Sequential swaps in a nanobody against a bacterial protein-tyrosine-phosphatase

The target is a bacterial protein-tyrosine-phosphatase, and the binder is a nanobody of 113 residues, numbered sequentially along the chain.

Target sequence: MSSSTEPVKVLFVCLGNICRSPVAEGVLRDKISEKGLVASVHIDSAGTGAWHVGEQPDRRMRLTARQFGVSLEDIRARKLADEDLWTFDHIFAMDRSNYEDICYLDASGAYHSRVQLFRTFDPSADSPDVPDPYYGGQDGFERVFEMVDRTCDAITEYLIEQHSLSAIGEPGRHK

Starting nanobody sequence: QVQLQESGGGLVQAGGSLRLSCAASGNTFSSIYMGWYRQAPGKEREFVAAIIWNDSTRYADSVKGRFTISRDNAKNTVYLQMNSLKPEDTAVYYCASGFDLYWGQGTQVTVSS

Structure prediction before any mutation:
Amino acid sequence: MSSSTEPVKVLFVCLGNICRSPVAEGVLRDKISEKGLVASVHIDSAGTGAWHVGEQPDRRMRLTARQFGVSLEDIRARKLADEDLWTFDHIFAMDRSNYEDICYLDASGAYHSRVQLFRTFDPSADSPDVPDPYYGGQDGFERVFEMVDRTCDAITEYLIEQHSLSAIGEPGRHK
Amino acid sequence: QVQLQESGGGLVQAGGSLRLSCAASGNTFSSIYMGWYRQAPGKEREFVAAIIWNDSTRYADSVKGRFTISRDNAKNTVYLQMNSLKPEDTAVYYCASGFDLYWGQGTQVTVSS
């Protein structure tokens, strides 16, 4: 686990890093900020494919997130790298295929315990996958956002409990 | 590798009870999501119950009020308490981890009328 001087590091992974994992990054970042935990949690996202490296998130995902008050403007797509396996404390795969790709990259299995399916944290989930909205209409982006928002509530709670995180203004904390 | 081992199945009369156990082990095991599924002969495998890391639970409508999922994290074990059993509950019951990433071998539950 990270020390009291190092933030907990969280990575979201999907295929292209333009829809699902960027919105998870943005949503979790906002929830962590609302809890006063920005200094305690570092959040990033990456893709298993390289097709969109350097691009902003898909415009439709950016517009949808903005409608719900979440900015993705500063996120740029990047490829999942070997270093991510030991850099991040928690790696959340947006679907089963992403999970399998991450585990394949970790051939020795040394870091498999850090890798979880994102939807396992959603108490209402009946499927392991966040569907890829890329080829669908506006309803798909809204469903992904709602799914991500609900799941990130649970992940926020998990991170706080797992790592004993303290918000600004907790007893014993200076301003 | 993950190993899931179910136990507690058997033959029981309608109206009776059984308690299934699922012991989990392995260096890639995740206790975030544990679930029970079942498969009757000639039917597709169906969801029964799930429990997640904070003990939140979900049940299939057909078992709500009769079945209770619980866990003992110290033992890496998940339980399914099955009460008021009906013949239609007859199936092989499977433990699963990470939704459907890892499965046990299954345990037979047979409910006689």
């Amino acid at each position: 686990m990270s020390s009291s001087t190092e933030p907990v590091k969280v990575l979201f992974v999907c295929l292209g890093n333009i829809c699902r994992s960027p919105v998870a990054e943005g949503v979790l970042r906002d929830k962590i900020s609302e809890k006063g935990l920005v200094a305690s949690v570092h959040i990033d996202s990456a893709g298993t494919g390289a097709w969109h490296v350097g691009e902003q998130p898909d415009r439709r995902m950016r517009l949808t997130a903005r409608q719900f008050g979440v900015s993705l403007e500063d996120i740029r797509a990047r490829k999942l790298a070997d270093e991510d396996l030991w850099t991040f404390d928690h790696i959340f795969a947006m679907d089963r295929s992403n999970y399998e790709d991450i585990c394949y990259l970790d051939a020795s299995g040394a870091y498999h315990s850090r890798v979880q399916l994102f939807r396992t944290f959603d108490p209402s989930a009946d499927s392991p996958d966040v569907p890829d909205p890329y080829y669908g209409g506006q309803d798909g982006f809204e469903r992904v956002f709602e799914m991500v928002d609900r799941t990130c509530d649970a992940i926020t709670e998990y991170l706080i409990e797992q790592h004993s995180l303290s918000a600004i203004g907790e007893p014993g904390r200076h301003k | 590798q993950v190993q899931l081992q179910e136990s507690g199945g058997g033959l029981v009369q309608a109206g009776g009870s059984l308690r299934l156990s699922c012991a989990a082990s392995g260096n890639t095991f995740s206790s975030i999501y544990m679930g029970w599924y079942r498969q009757a002969p000639g039917k597709e495998r169906e969801f029964v119950a799930a429990i997640i890391w904070n003990d939140s639970t979900r049940y299939a409508d057909s078992v709500k009020g009769r079945f209770t999922i619980s866990r003992d994290n110290a033992k890496n074990t998940v339980y399914l308490q099955m009460n008021s059993l009906k013949p239609e509950d007859t199936a092989v019951y499977y433990c699963a981890s990470g939704f459907d990433l890892y499965w046990g071998q299954g345990t037979q539950v047979t409910v006689s009328s």

All structures and effects described here are computed, resting on how a structure prediction model scores the interface, and none has been measured.

1. The first variant combines isoleucine 32 to valine, in CDR1, with tryptophan 53 to phenylalanine, in CDR2. Predicted affinity is higher than for the starting design, so both swaps are carried forward. In the starting design, Ile32 touches the target's Thr120, Phe121 and Tyr158, while Trp53 lies against Phe121, Glu157, Tyr158 and Glu161. Val32 keeps Phe121 and Tyr158 but loses Thr120. Phe53 gives up Glu161 and gains Ala154. A smaller aromatic ring may suit this helical surface better, although the pair does not show which swap helps.

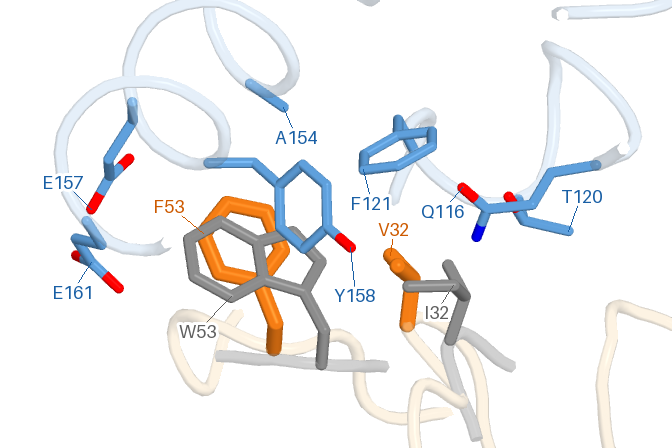
Close-up of tryptophan 53 to phenylalanine and isoleucine 32 to valine, with the old side chains gray, the new ones orange and target residues including Phe121, Ala154, Glu157 and Tyr158 blue. These views use one predicted model apiece and draw its polar contacts as dashes; some don't hold up in repeat predictions, and the text doesn't count them.

2. Asparagine 54 to threonine, in CDR2, is tried together with leucine 101 to glutamate, in CDR3. Predicted affinity is much lower, and the working design is unchanged. There, Asn54 hydrogen-bonds to the target's Glu157, and Leu101 packs against Tyr99 and Leu117. The variant's binding position is not predicted with confidence, so its new contacts cannot be described. A likely contributor is the negative charge that Glu101 brings to a spot where leucine meets largely hydrophobic neighbors, but the share due to Thr54 remains unknown.

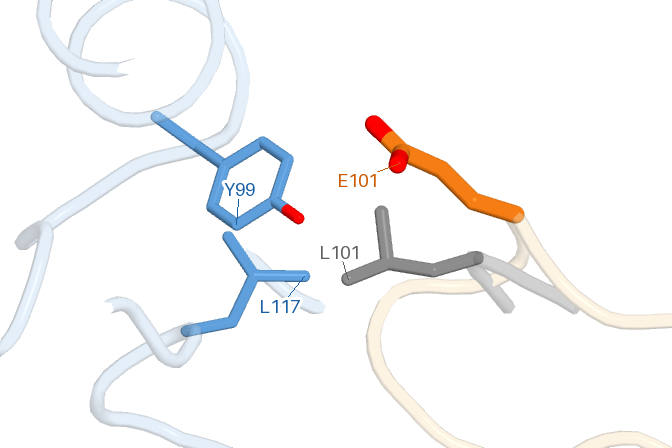
Close-up of leucine 101 to glutamate, with the variant laid onto the earlier design's pose and the target's Tyr99 and Leu117 shown.

3. Threonine 57 to methionine, in CDR2, is a single swap, and it leaves predicted affinity about the same. It is not carried forward. Thr57 only grazes the target's Pro123 in the working design, and Met57 makes no lasting contact with the target. The position probably lies too far from the interface for the longer hydrophobic side chain to matter.

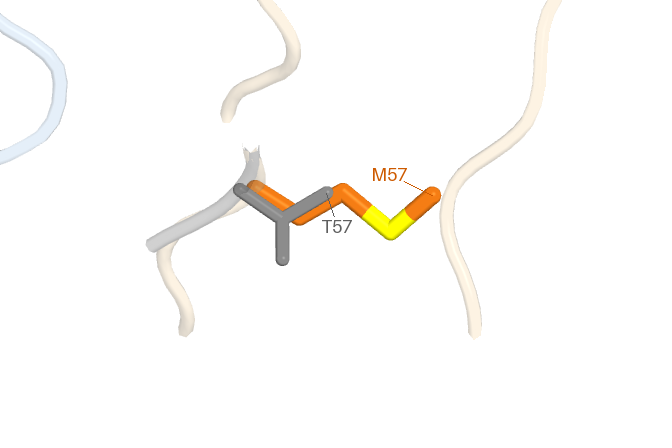
Close-up of threonine 57 to methionine, with no target residue close enough to be drawn.

4. The next variant changes isoleucine 52 to threonine, in CDR2, and phenylalanine 99 to glycine, in CDR3. The result is a much lower predicted affinity, and the working design stands. Its Ile52 packs against the target's Pro123, while Phe99 covers Thr120, Ala125, Ser127 and Pro128. No reliable position is predicted for the variant. Glycine has no side chain to replace the phenylalanine ring, which plausibly accounts for part of the loss; the contribution of Thr52 cannot be separated.

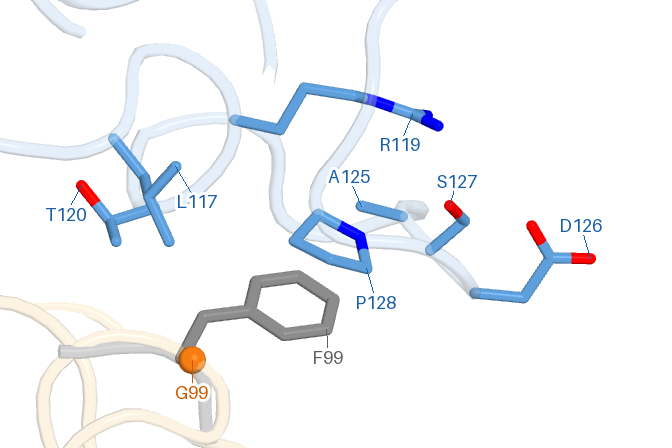
Close-up of phenylalanine 99 to glycine, with the variant laid onto the earlier design's pose and target residues including Thr120, Ala125, Ser127 and Pro128 shown.

5. Valine 32 to glutamine, in CDR1, joins arginine 58 to isoleucine, in CDR2. With both in place, predicted affinity is lower, and neither is kept. Gln32 retains Tyr158 on the target but loses Phe121. Arg58, which contacts Ser124, Ala125 and Asp126 and hydrogen-bonds to the backbone of Ala125, gives way to an isoleucine that touches only Pro123. Phe29 gains contacts with His90 and Arg114, evidently without making up the difference. Isoleucine cannot replace arginine's charge or side-chain hydrogen bond, a probable part of the cost.

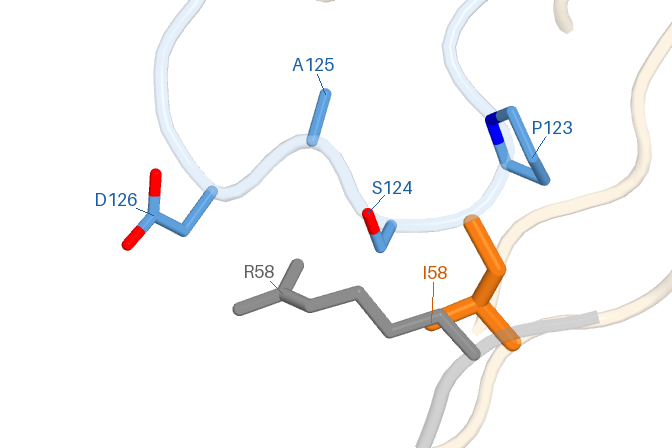
Close-up of arginine 58 to isoleucine, with the target's Pro123, Ser124, Ala125 and Asp126 shown.

6. Arginine 58 to histidine, again in CDR2, is tested alone. Predicted affinity is lower here too, and Arg58 stays. His58 touches the target's Pro123 and Ser124, but the contacts with Ala125 and Asp126 disappear, along with the hydrogen bond to the backbone of Ala125. Histidine is shorter than arginine and less reliably charged, so it probably serves this loop, with its acidic Asp126, less well.

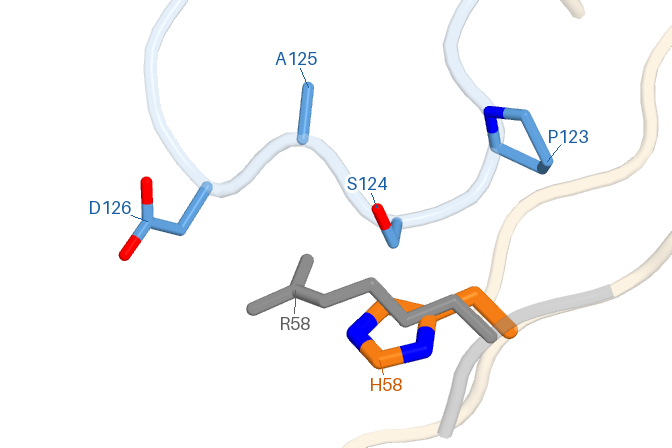
Close-up of arginine 58 to histidine, with the target's Pro123, Ser124, Ala125 and Asp126 shown.

7. Two CDR3 swaps come together: phenylalanine 99 to leucine and tyrosine 102 to asparagine. Predicted affinity is lower, so the working design remains as it was. Leu99 still meets the target's Thr120 and Pro128 and adds Leu117 and Arg119, but it loses Ala125 and Ser127. Tyr102 has only a marginal contact with Tyr99, and Asn102 has none that lasts. Losing the aromatic ring at position 99 may matter more than the number of neighbors touched, though the two swaps are not tested apart.

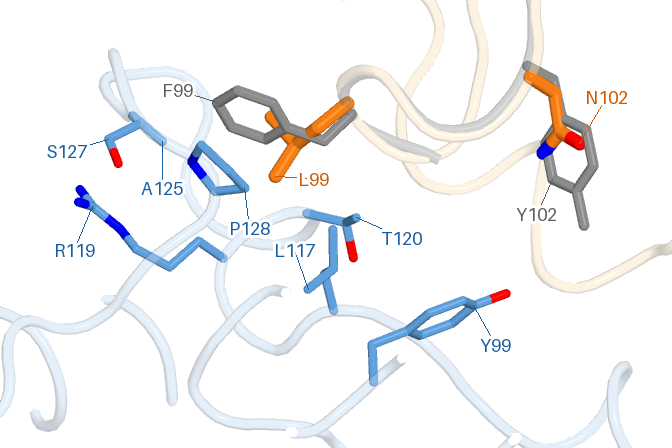
Close-up of phenylalanine 99 to leucine and tyrosine 102 to asparagine, with target residues including Tyr99, Leu117, Ala125 and Ser127 shown.

8. Valine 32 to isoleucine, in CDR1, is paired with aspartate 100 to leucine, in CDR3. This variant has a much lower predicted affinity and is set aside. In the working design, Asp100 forms a salt bridge with the target's Arg96, and Val32 packs against Phe121 and Tyr158. The variant's placement is too uncertain for its contacts to be read. Uncharged leucine cannot form that salt bridge, which likely explains some of the drop, while the effect of Ile32 is unresolved.

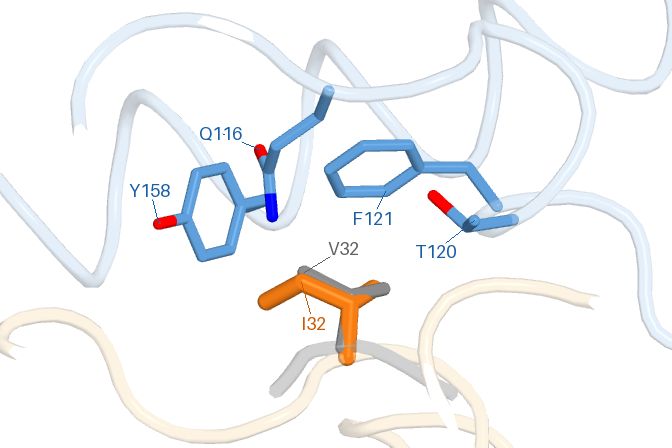
Close-up of valine 32 to isoleucine, with the target's Gln116, Thr120, Phe121 and Tyr158 shown.

9. Tyrosine 33 to arginine, in CDR1, is made by itself. Predicted affinity is higher, and the swap enters the working design. Tyr33 packs only against the target's Thr120. Arg33 keeps that contact and hydrogen-bonds to the backbone of Asp122, Pro123 and Ala125. The gain probably comes from arginine's ability to form several hydrogen bonds at once along this loop.

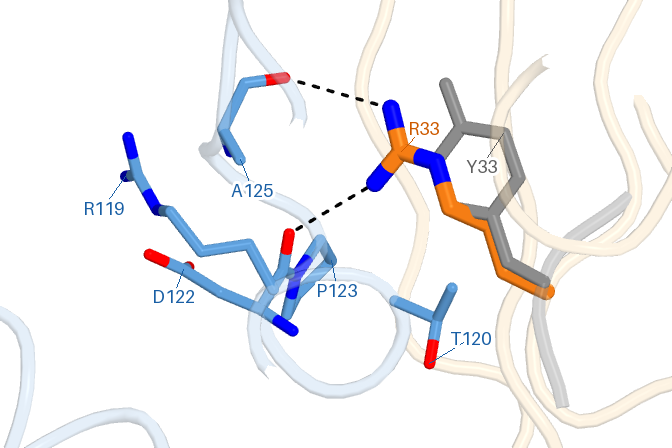
Close-up of tyrosine 33 to arginine, with the target's Arg119, Thr120, Asp122, Pro123 and Ala125 shown.

10. Threonine 28 to serine and phenylalanine 29 to arginine, neighbors in CDR1, are introduced together. Predicted affinity is higher again, and both become part of the working design. Thr28 touches the target's Ser113, a contact that Ser28 loses and Asn27 takes up. Phe29 has no lasting contact, whereas Arg29 hydrogen-bonds to His90 and to the backbone of Asp89, packs against Gln116 and, through its own backbone, hydrogen-bonds to Gln116. The polar reach of Arg29 is the likelier source of the gain, but the pair does not prove it.

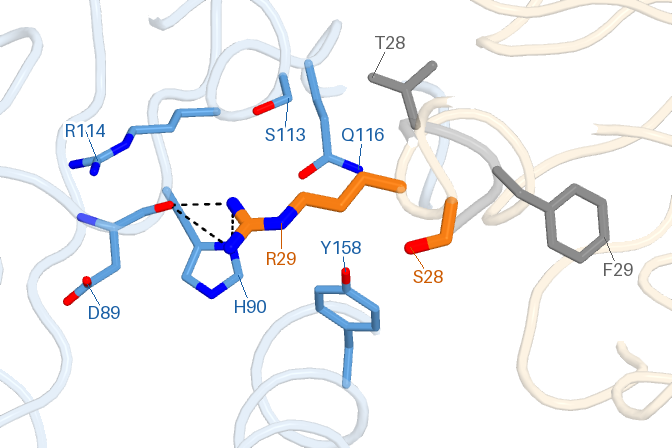
Close-up of phenylalanine 29 to arginine and threonine 28 to serine, with the old binder laid onto the new pose and target residues including Asp89, His90, Ser113 and Gln116 shown.

11. Arginine 29 to tyrosine revisits that CDR1 position on its own. Predicted affinity is lower, and Arg29 is retained. Tyr29 packs against the target's Ser113 and Gln116, but the hydrogen bonds to His90, to the backbone of Asp89 and to Gln116 are gone. Elsewhere, Val32 gains Thr120, Asn27 loses Ser113 and Phe99 loses Thr120. Tyrosine's uncharged ring seems a poor substitute for arginine's hydrogen bonding here.

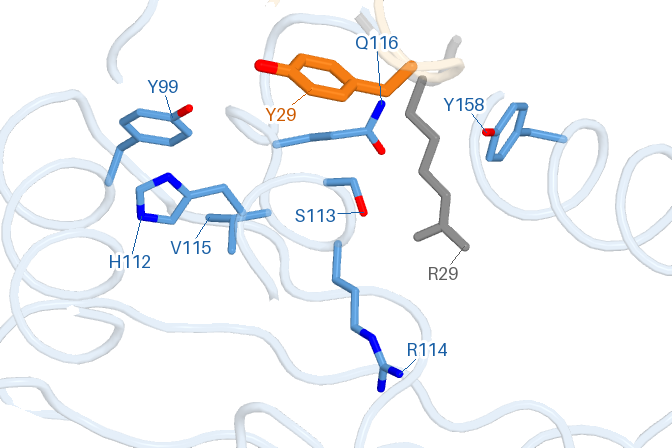
Close-up of arginine 29 to tyrosine, with target residues including His112, Ser113, Gln116 and Tyr158 shown.

12. Phenylalanine 53 to tryptophan, in CDR2, restores the starting residue in the current background. The swap is alone, and predicted affinity is lower; Phe53 stays. Trp53 regains the target's Glu161 but loses Ala154, and neighboring Asn54 loses both its hydrogen bond to Glu157 and its packing there. The bulk of tryptophan may disturb this neighboring contact.

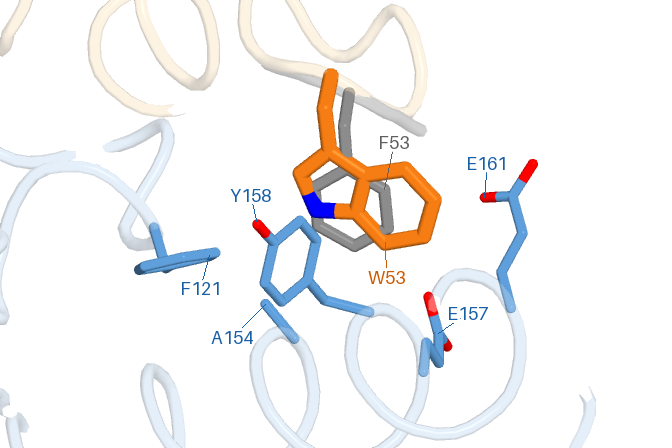
Close-up of phenylalanine 53 to tryptophan, with the target's Phe121, Ala154, Glu157, Tyr158 and Glu161 shown.

13. Isoleucine 52 to threonine and phenylalanine 53 to tyrosine, adjacent in CDR2, form the next variant. Predicted affinity is much lower, and neither swap is kept. Thr52 has only slight contact with the target's Thr120 and Pro123. Tyr53 retains Phe121 and Tyr158 and hydrogen-bonds to the backbone of Ala154 and Tyr158, yet its packing against Ala154 and Glu157 is lost. Asn54 loses its hydrogen bond to Glu157, Arg33 loses the one to the backbone of Asp122, and Val32 exchanges Tyr158 for Thr120. The smaller, more polar Thr52 probably weakens the hydrophobic contact with Pro123, but the two swaps cannot be ranked.

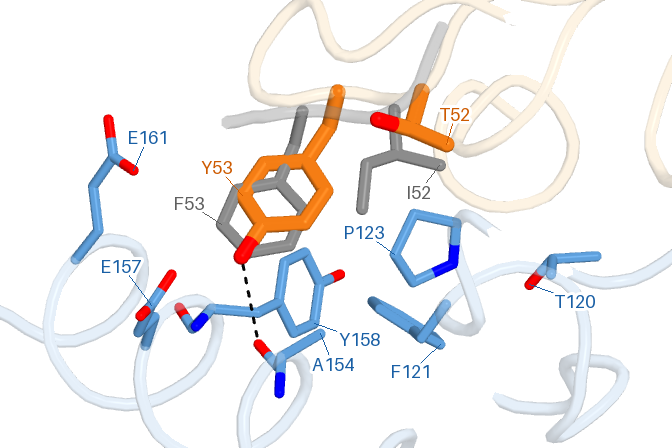
Close-up of phenylalanine 53 to tyrosine and isoleucine 52 to threonine, with target residues including Phe121, Pro123, Ala154 and Tyr158 shown.

14. Arginine 33 to leucine, in CDR1, is combined with serine 56 to isoleucine, in CDR2. Predicted affinity is much lower, leaving the working design in place. Leu33 still packs against the target's Thr120 but cannot make Arg33's hydrogen bonds to the backbone of Asp122 and Ala125, a likely reason for at least part of the loss. Ile56 touches Pro123, as Ser56 does. Val32 gains Thr120, and Arg58 gains Asp126 and a hydrogen bond to the backbone of Ala125, while Phe99 loses Asp126.

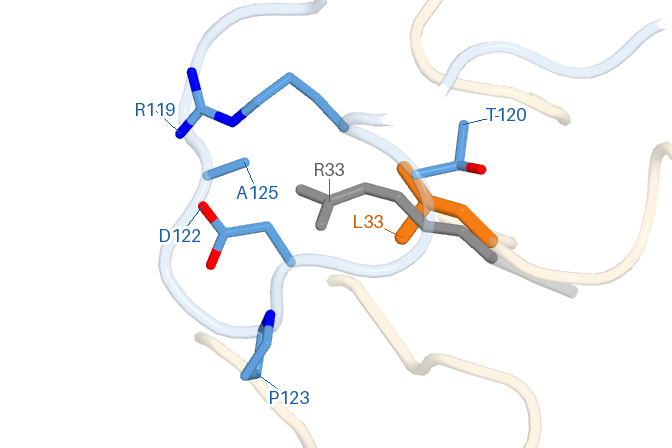
Close-up of arginine 33 to leucine, with the target's Arg119, Thr120, Asp122, Pro123 and Ala125 shown.

15. Phenylalanine 53 to valine and serine 56 to aspartate, both in CDR2, are tried together. Predicted affinity is much lower, and the working design is not altered. Phe53's contacts with the target's Phe121, Ala154, Glu157 and Tyr158 all vanish, since Val53 makes none that last. Asn54 also loses its hydrogen bond to and packing against Glu157. Valine is probably too small to fill the place of the phenylalanine ring. Asp56 still touches Pro123, so the contacts do not show what it contributes.

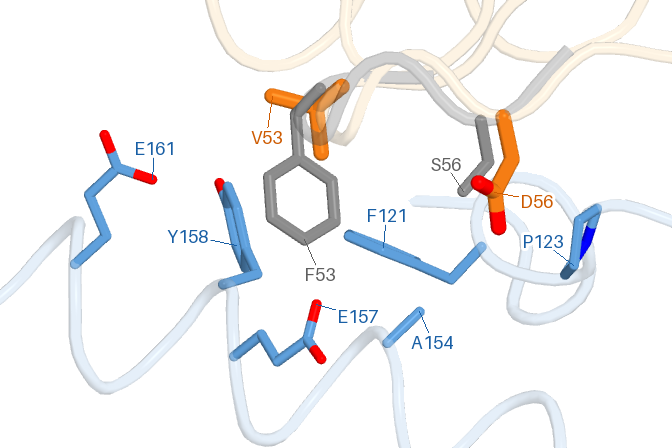
Close-up of phenylalanine 53 to valine and serine 56 to aspartate, with target residues including Phe121, Pro123, Ala154 and Glu157 shown.

The best design overall is the one that stands after variant 10. It carries serine 28, arginine 29, valine 32, arginine 33 and phenylalanine 53, and its predicted affinity is much higher than that of the starting design.

Final nanobody sequence: QVQLQESGGGLVQAGGSLRLSCAASGNSRSSVRMGWYRQAPGKEREFVAAIIFNDSTRYADSVKGRFTISRDNAKNTVYLQMNSLKPEDTAVYYCASGFDLYWGQGTQVTVSS

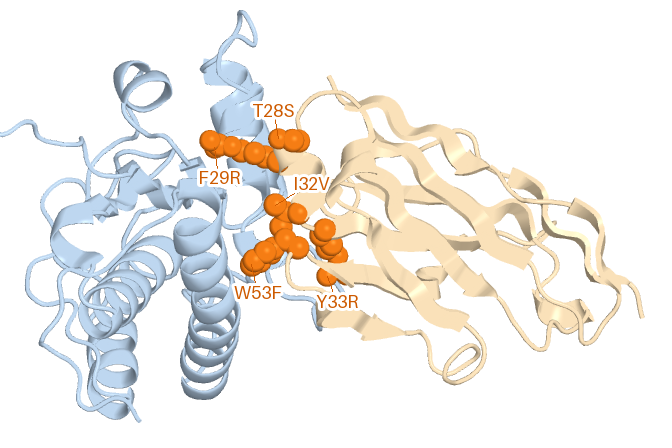
The whole final complex, with the target pale blue, the binder pale orange and the side chains that differ from the start shown as orange spheres.

What this target wants from a binder

The predictions favor arginine at binder positions 29, 33 and 58, where it can hydrogen-bond to the target's loops. The evidence is clearest at 33, where arginine alone improves on tyrosine, and at 58, where histidine alone falls short. At 29, tyrosine alone is worse than arginine, though arginine's original gain came with serine 28.

At position 53, the predictions favor phenylalanine against Phe121, Ala154, Glu157 and Tyr158. Tryptophan alone is worse; tyrosine and valine fare much worse, but each with a second swap. A hydrophobic residue also seems preferable at 52, beside Pro123, and at 101, beside Tyr99 and Leu117. Position 99 appears to want an aromatic ring, and position 100 an acidic partner for Arg96. These four preferences rest on paired swaps and are less certain. Valine at 32 belongs to the best design, but its advantage over isoleucine is never isolated.

The predictions advise against removing the arginines, shrinking the side chain at 53 or 99, or placing a negative charge at 101. Position 57 appears to tolerate change, with little to gain.